# Tuning an antibody against dynein light chain

Let's begin with our molecules. The target is dynein light chain from Bilateria: MAAYNKAVIKSVDLSDVMQQDAVDVAKEAVSRNVIERDIATYIKAEFDLKYSHTWHCVAGQNHGNYFTYEARHFIHFMLGHLSLLLFKAG

Our starting binder is an antibody Fv, made of VH and VL: VH: EVQLVESGGGLVQPGGSLRLSCAASGFSLRYQAMHWVRQAPGKGLEWVASIRARSGRTSYADSVKGRFTISADTSKNTAYLQMNSLRAEDTAVYYCARELTVFDVEGRTIISLLYWGQGTLVTVSS VL: DIQMTQSPSSLSASVGDRVTITCRASQSIISSVAWYQQKPGKAPKLLIYSTDDLESGVPSRFSGSRSGTDFTLTISSLQPEDFATYYCQQGYSYPPLTFGQGTKVEIK

Predicted structure:
């Protein structure tokens, strides 16, 4: 699928280490899953485990960049054509 | 809509100082890396400095190290370039630009400059 | 620091011509080249990033490629609005980011 594509960072409020880890986890998620909801679930689960609760992940096609980034600790990136938003609530 | 607006350029004597501003709109500077790039009249592009606003990590070209300081004020959504001990060879149009970061298929970091302001002219002349 | 040697320094071409601009890196920079277009009195505009990715809104007549340390920008069918100066930039060995010296494209 898109596991071996470039990751293009759109916006980020994570440490360099967490930014790289988000990309790596997303590549793994895409290698294991085809459906966007399952990809998002995988990424959320990995980040909850690694960085404590509570993370949220949205996965979709390129559908615009007007989504509000008021949450702290977030990253928005493209993995190939897949748009991923990962952020921590609370 | 993303916009970057530079200001603060002008005529200054050698040895003088000037502070450039880069006001950002359409995105939060806090979440980005910002760069200054200059272009001497009739010449090519020269990278000058960068800042990662979240961490405060900065980098400078050897030609300006020790004389220029890049900074960011996230509350004003503005990046700055403080230029001290100015020399004739610092005469240029100064652009600010927002980084585009790509991780390649092997996880290596690749940097380009996606959004640019229109520039501000600095002239250093006695 | 990485040197980026850009050729030619200038060229003249007609509307509809295929135009090729080359940039050579002094050492390996992986596929990290960006290409910029700059028109007189304007800021540079990103055309291509990471060697071969077309930036949003850039016409598909622009493309990028790599052979070893040689990088190429191709305009498949030159248009009147493509009159500009073009710069390559390496983005791997940083700091500093380094640019080629530019190629001025003139329309006959």
């Amino acid at each position: 699928m898109a596991a071996y594509n470039k990751a293009v960072i759109k916006s980020v409020d994570l440490s360099d280490v967490m930014q790289q880890d988000a990309v790596d986890v997303a590549k793994e998620a895409v290698s294991r899953n085809v459906i966007e909801r399952d990809i998002a679930t995988y990424i959320k689960a990995e980040f909850d485990l690694k960085y404590s609760h509570t993370w949220h992940c949205v996965a979709g096609q390129n559908h615009g960049n007007y989504f509000t980034y008021e949450a702290r600790h977030f990253i928005h990136f493209m993995l190939g054509h897949l748009s991923l938003l990962l952020f921590k609530a609370g | 809509e993303v916009q970057l607006v530079e200001s603060g350029g002008g005529l200054v004597q050698p040895g003088g100082s000037l502070r450039l501003s880069c006001a950002a709109s359409g995105f939060s500077l806090r979440y980005q890396a910002m760069h200054w790039v200059r272009q001497a009249p009739g010449k090519g592009l020269e990278w000058v400095a960068s800042i990662r606003a979240r961490s405060g990590r900065t980098s400078y070209a050897d030609s300006v190290k020790g004389r220029f300081t890049i900074s960011a004020d996230t509350s004003k959504n503005t990046a700055y370039l403080q230029m001290n001990s100015l020399r004739a060879e610092d005469t240029a149009v100064y652009y600010c630009a927002r980084e585009l970061t790509v991780f390649d298929v092997e996880g290596r970091t690749i940097i380009s400059l996606l959004y640019w302001g229109q520039g501000t002219l600095v002239t250093v002349s006695s | 620091d990485i040197q980026m040697t850009q050729s030619p320094s200038s060229l003249s071409a007609s509307v509809g011509d295929r135009v090729t601009i080359t940039c050579r890196a002094s050492q390996s920079i992986i596929s990290s080249v960006a290409w910029y277009q700059q028109k007189p009195g304007k800021a540079p505009k990103l055309l291509i990033y990471s060697t071969d990715d077309l930036e949003s809104g850039v016409p598909s007549r622009f493309s990028g490629s790599r052979s070893g340390t040689d990088f190429t920008l191709t305009i498949s069918s030159l248009q009147p609005e493509d009159f500009a100066t073009y710069y390559c930039q390496q983005g791997y060995s940083y700091p500093p980011l380094t640019f080629g010296q530019g190629t001025k494209v003139e329309i006959k």

Numbering runs sequentially along each chain. Every structure and every verdict on binding here comes from computation, not experiment.

Now, the site. VH CDR-H3 pairs backbone to backbone with the target strand at A7 and I9, and reaches the helix bearing Q19, Q20, V23 and K27. CDR-H1 and CDR-H2 meet the target around D13, while VL CDR-L2 surrounds target K6. Each trial mutates the parent sequence, meaning the best design so far.

## VH F103->N

VH F103, in CDR-H3, makes a backbone hydrogen bond with target A7 and packs against A7, I9, Q19, Q20 and V23. The F103->N variant is predicted to lose a great deal of affinity. No reliable pose emerges. A small polar amide is probably a poor substitute for a ring against I9 and V23.

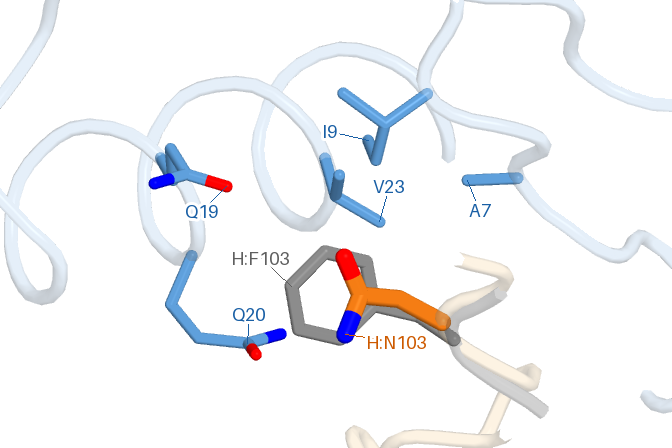
VH F103->N beside target A7, I9, Q19, Q20 and V23, with the old side chain gray, the new one orange and the target's residues blue. The close-ups each come from a single predicted structure, whose polar contacts are dashed; some don't hold up in repeat predictions, and the text doesn't count them.

## VL D53->G

VL D53, in CDR-L2, forms a salt bridge with target K6. The D53->G variant shows poorer predicted binding. Glycine makes no lasting contact, and although VH Y31 gains a hydrogen bond to the backbone of target A71, that apparently cannot replace the charge pair.

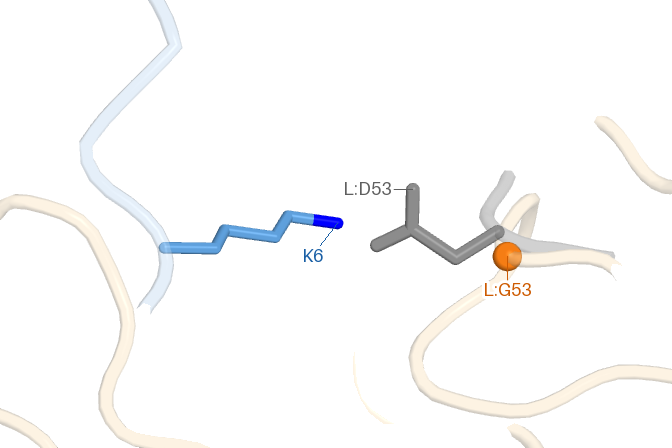
VL D53->G near target K6.

## VL D53->W

We give that same partner of target K6 a large aromatic side chain. Following D53->W, the modelled complex is far less stable. It has no dependable pose. Tryptophan removes the charge, as glycine does, and its bulk may add crowding.

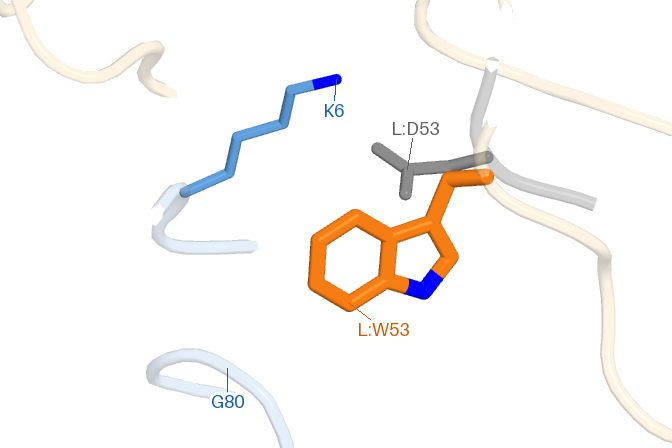
VL D53->W with target K6 and G80.

## VH R30->Y, VH R98->K and VL D52->Y

VH R30 in CDR-H1 pairs with target D13, VH R98 in CDR-H3 grazes target K10, and VL D52 in CDR-L2 pairs with target K6. Now, when it comes to this trio, predicted binding gets much worse. The pose is uncertain. Losing salt bridges at both ends of the site is a plausible cause, but we cannot single out a mutation.

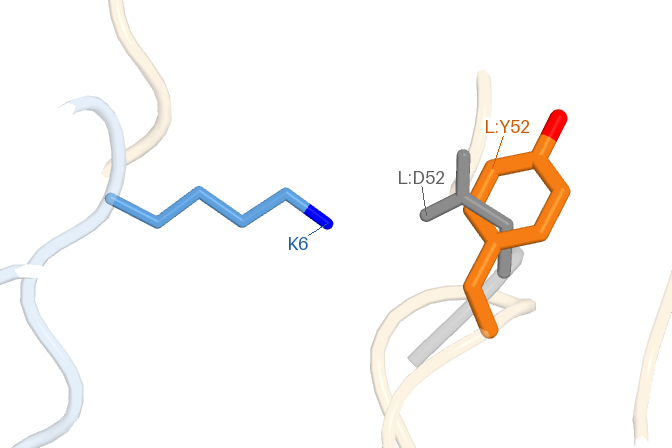
VL D52->Y near target K6.

## VH D104->N

VH D104, in CDR-H3, hydrogen-bonds through its backbone to target K27. When D104->N is introduced, the complex is predicted to be much weaker. No convincing pose remains. A backbone contact doesn't explain this, though the negative charge may matter near the target's lysines, or help shape the loop.

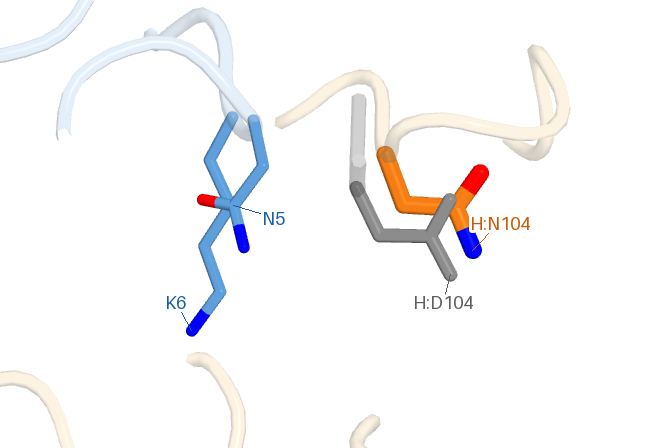
VH D104->N with target N5 and K6.

## VL Y49->W

VL Y49 is a framework residue that just brushes target V8. Bottom line on Y49->W: predicted binding is essentially unaffected. The larger ring does pack against V8, but seemingly adds little, so the parent sequence keeps tyrosine.

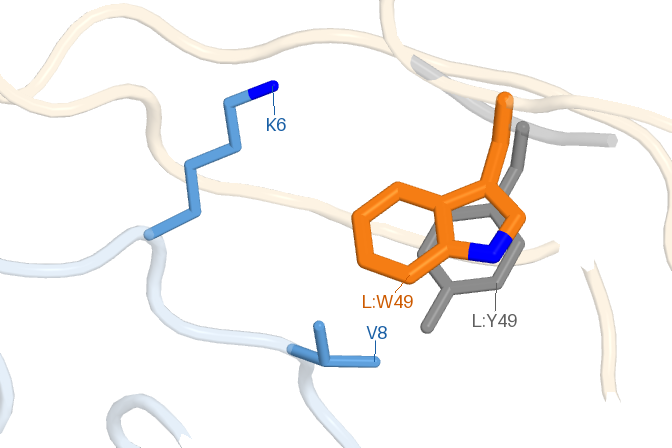
VL Y49->W beside target K6 and V8.

## VL S50->Y

VL S50, in CDR-L2, nestles against target K6, hydrogen-bonding to it through backbone and side chain. The S50->Y variant is expected to lose much of its affinity. It finds no trustworthy pose. Likely a tyrosine cannot fit where serine sits so close to the lysine.

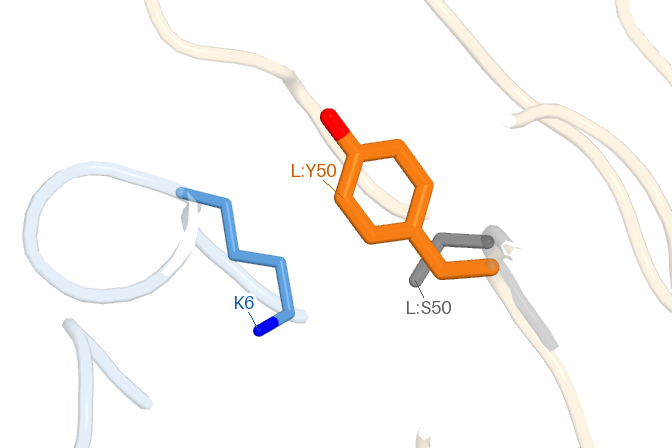
VL S50->Y next to target K6.

## VH F103->H

Back to VH F103, lying between target I9 and the helix. The F103->H variant shows poorer binding in the prediction. Histidine keeps the backbone bond to target A7 and the packing on I9, and hydrogen-bonds to Q20, but loses the other packing, including V23. With asparagine's larger drop, this suggests that a ring helps and a hydrophobic ring helps more.

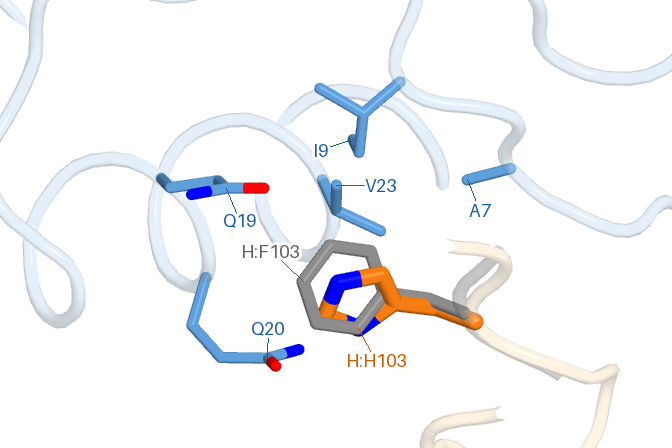
VH F103->H among target A7, I9, Q19, Q20 and V23.

## VH R30->H, Y31->K and L100->D

In CDR-H1, VH R30 pairs with target D13 and VH Y31 rests on target V12, D13 and F74. VH L100, in CDR-H3, lightly touches target V8 and I9. Following these mutations, the computed complex is far less stable. No pose is well defined. The lost salt bridge or the new charges beside hydrophobic residues could each be responsible.

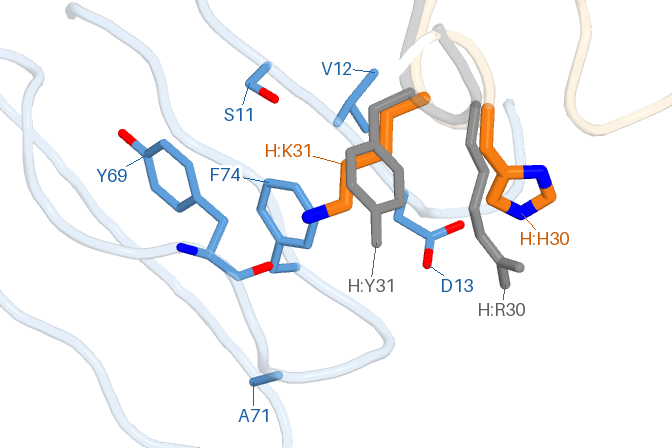
VH Y31->K and R30->H laid onto the parent's pose, with target S11, V12, D13, Y69, A71 and F74.

## VH Y31->Q

Here we change only VH Y31, the ring against target V12, D13 and F74. With Y31->Q, predicted binding gets better, and this becomes the parent sequence. Glutamine keeps just the V12 packing, and VH F103 slips off target Q19, so the contacts don't explain the gain. Perhaps a slimmer, neutral side chain sits more comfortably here.

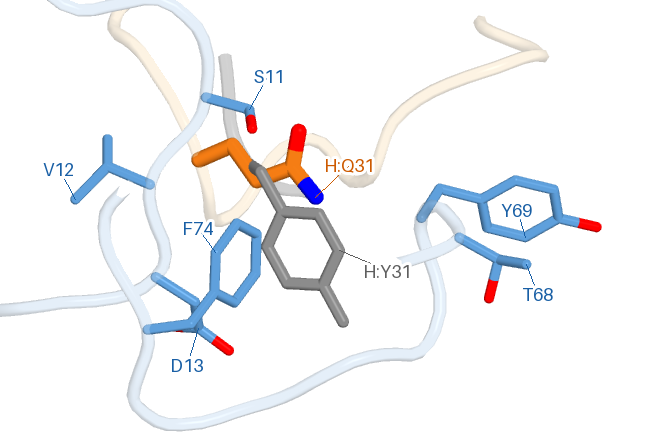
VH Y31->Q with target S11, V12, D13, T68, Y69 and F74.

## VH V102->F

VH V102, in CDR-H3, packs against target K6 and V8. When V102->F is introduced, the modelled complex is much weaker. Phenylalanine holds V8 but loses K6, while VH Q31 picks up a hydrogen bond to target S11. The ring is probably too big for a position amid the backbone pairing.

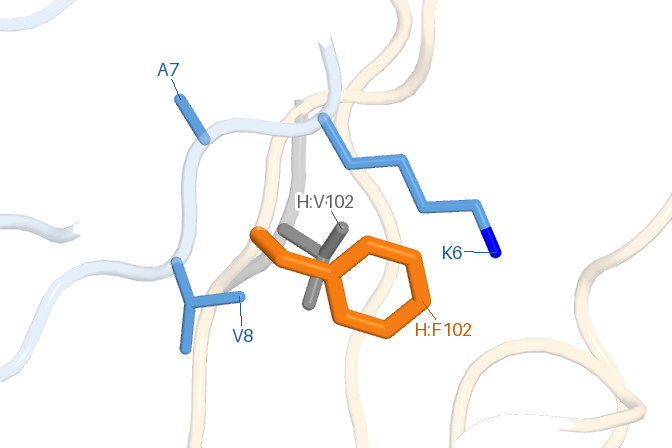
VH V102->F against target K6, A7 and V8.

## VL D52->K

This mutation reverses the charge of VL D52, a salt-bridge partner of target K6. Bottom line on D52->K: poorer predicted binding. The new lysine makes no stable contact, presumably repelled by K6. Elsewhere, VH Q32 gains a hydrogen bond to the backbone of target I9, and VH R52 loses its salt bridge with target D16.

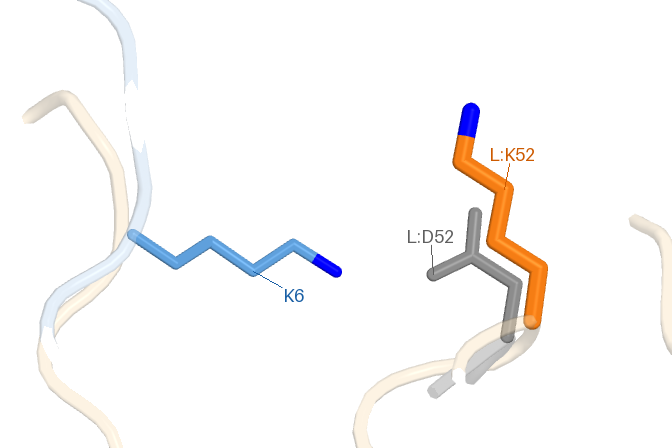
VL D52->K near target K6.

## VH L100->K, VL S50->I and VL D53->W

VH L100 skims target V8 and I9, while VL S50 and D53 both hold target K6. This variant is predicted to lose affinity heavily. Its pose is unresolved. D53->W is very damaging alone in the earlier parent, so it may suffice, and we learn little about the other mutations.

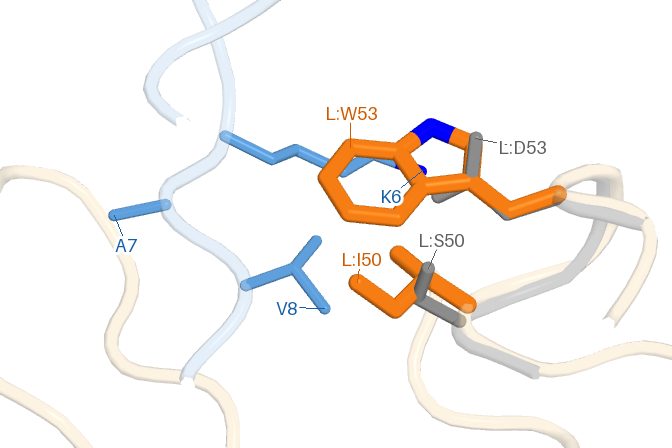
VL D53->W and S50->I laid onto the parent's pose, with target K6, A7 and V8.

## VH R52->K

VH R52, in CDR-H2, packs against target D16 and forms a salt bridge with it. The R52->K variant shows better predicted binding, and we carry it forward. Lysine keeps both interactions, while VH R54 loses a hydrogen bond to the backbone of target L14. The contacts leave the gain unexplained, though a less bulky cation may suit D16.

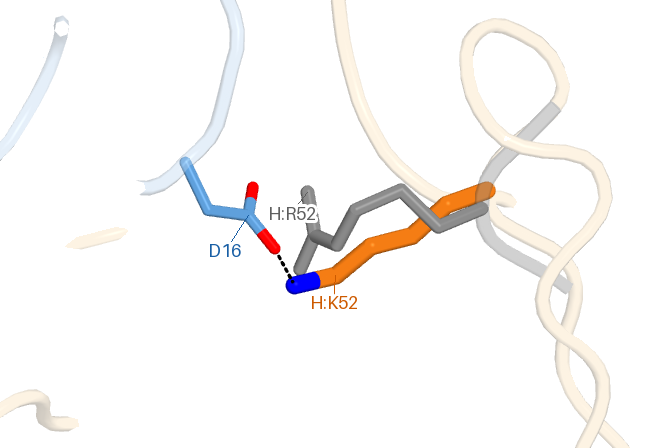
VH R52->K beside target D16.

## VH R54->N, VH F103->I and VL D53->Y

VH R54, in CDR-H2, packs against target D13 and L14 and pairs with D13. VH F103 lies between the target's strand and helix, and VL D53 pairs with target K6. Following these mutations, the predicted complex is far less stable.

VH N54 hardly reaches the target. VH I103 keeps the backbone bond and packs on target I9, Q19 and V23. VL Y53 hydrogen-bonds to target N5 and packs on K6 and V8, but VL D52 loses its salt bridge and VL S50 its backbone bond. VH R98 gains a bond to the backbone of target K10. The new contacts seemingly cannot repay the lost charge pairs, though no mutation is isolated.

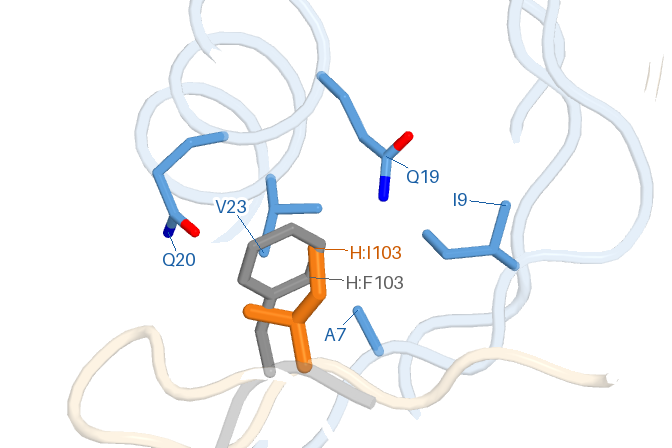
VH F103->I among target A7, I9, Q19, Q20 and V23.

## VH Q32->H, VH R57->K and VL S31->E

VH Q32, in CDR-H1, hydrogen-bonds to the backbone of target K10. VH R57 in CDR-H2 and VL S31 in CDR-L1 have no persistent contact. Now, when it comes to this set, computed binding gets better, and all three join the parent sequence.

VH H32 packs against target S11, VH K57 brushes target D16, and VL E31 brushes target K6. VH S28 and F103 gain packing on target Y69 and Q19 respectively, while VL Y49 leaves target V8. Placing opposite charges near D16 and K6 may help, but the credit belongs to the group.

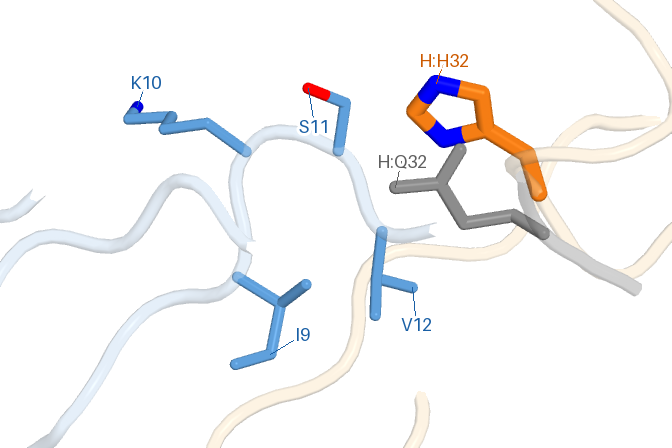
VH Q32->H along target I9, K10, S11 and V12.

## VL D53->E

We return to VL D53 and its salt bridge with target K6. When D53->E is introduced, the modelled complex is about as tight as before, so aspartate stays. Glutamate keeps the bridge and adds packing on K6. Set beside glycine and tryptophan, this suggests that charge matters more than exact length.

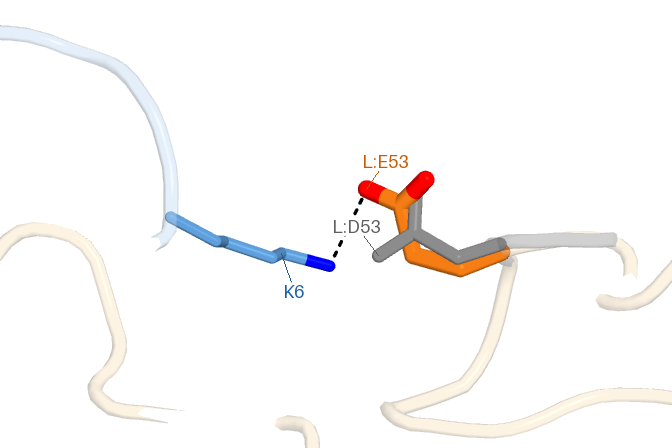
VL D53->E next to target K6.

## VH R98->G

VH R98, at the base of CDR-H3, makes only glancing contact with target K10. Bottom line on R98->G: poorer predicted binding, so arginine stays. Glycine has no steady contact. So small a loss hardly explains the result; arginine may support the loop, which glycine would loosen.

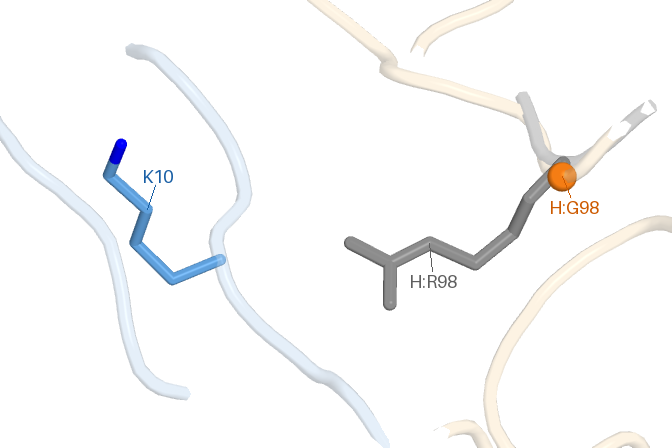
VH R98->G near target K10.

## What the mutations add up to

The best design carries VH Y31->Q, Q32->H, R52->K and R57->K, plus VL S31->E: VH: EVQLVESGGGLVQPGGSLRLSCAASGFSLRQHAMHWVRQAPGKGLEWVASIKARSGKTSYADSVKGRFTISADTSKNTAYLQMNSLRAEDTAVYYCARELTVFDVEGRTIISLLYWGQGTLVTVSS VL: DIQMTQSPSSLSASVGDRVTITCRASQSIIESVAWYQQKPGKAPKLLIYSTDDLESGVPSRFSGSRSGTDFTLTISSLQPEDFATYYCQQGYSYPPLTFGQGTKVEIK

It is predicted to bind far better than the start, with a confidently modelled interface. There, VH Q31 packs on target V12 and F74 and hydrogen-bonds to the backbone of T68, while VH F27, S28 and N77 meet the target loop at F67 and Y69.

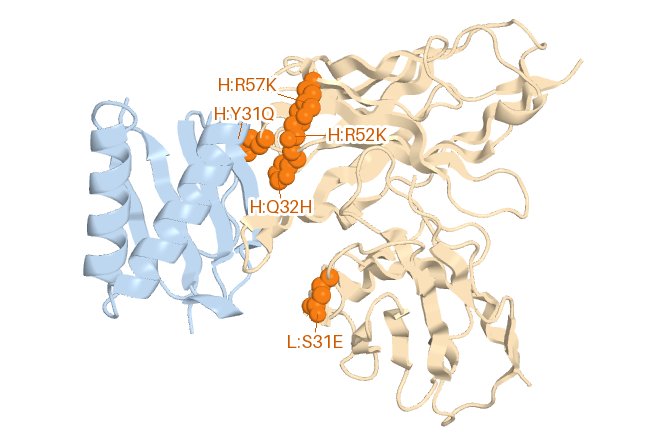
The whole final complex, target pale blue and binder pale orange, with side chains that differ from the start as orange spheres.

So what does this target want? The predictions favor a CDR-H3 paired with the target strand through VH T101 and F103, with compact valine at VH 102, a hydrophobic ring at 103, aspartate at 104 and arginine at 98. Around target K6, they favor small serine at VL 50 and acids at VL 52 and 53.

Toward target D13 and D16, they favor positive charges: lysine at VH 52, and arginines at VH 30 and 54, though those arginines are tested only in combinations. At VH 31, they prefer glutamine to tyrosine. They warn against bulky rings at VH 102 or VL 50 and 53, polar replacements for VH F103, and removing or reversing the negative charges that hold target K6.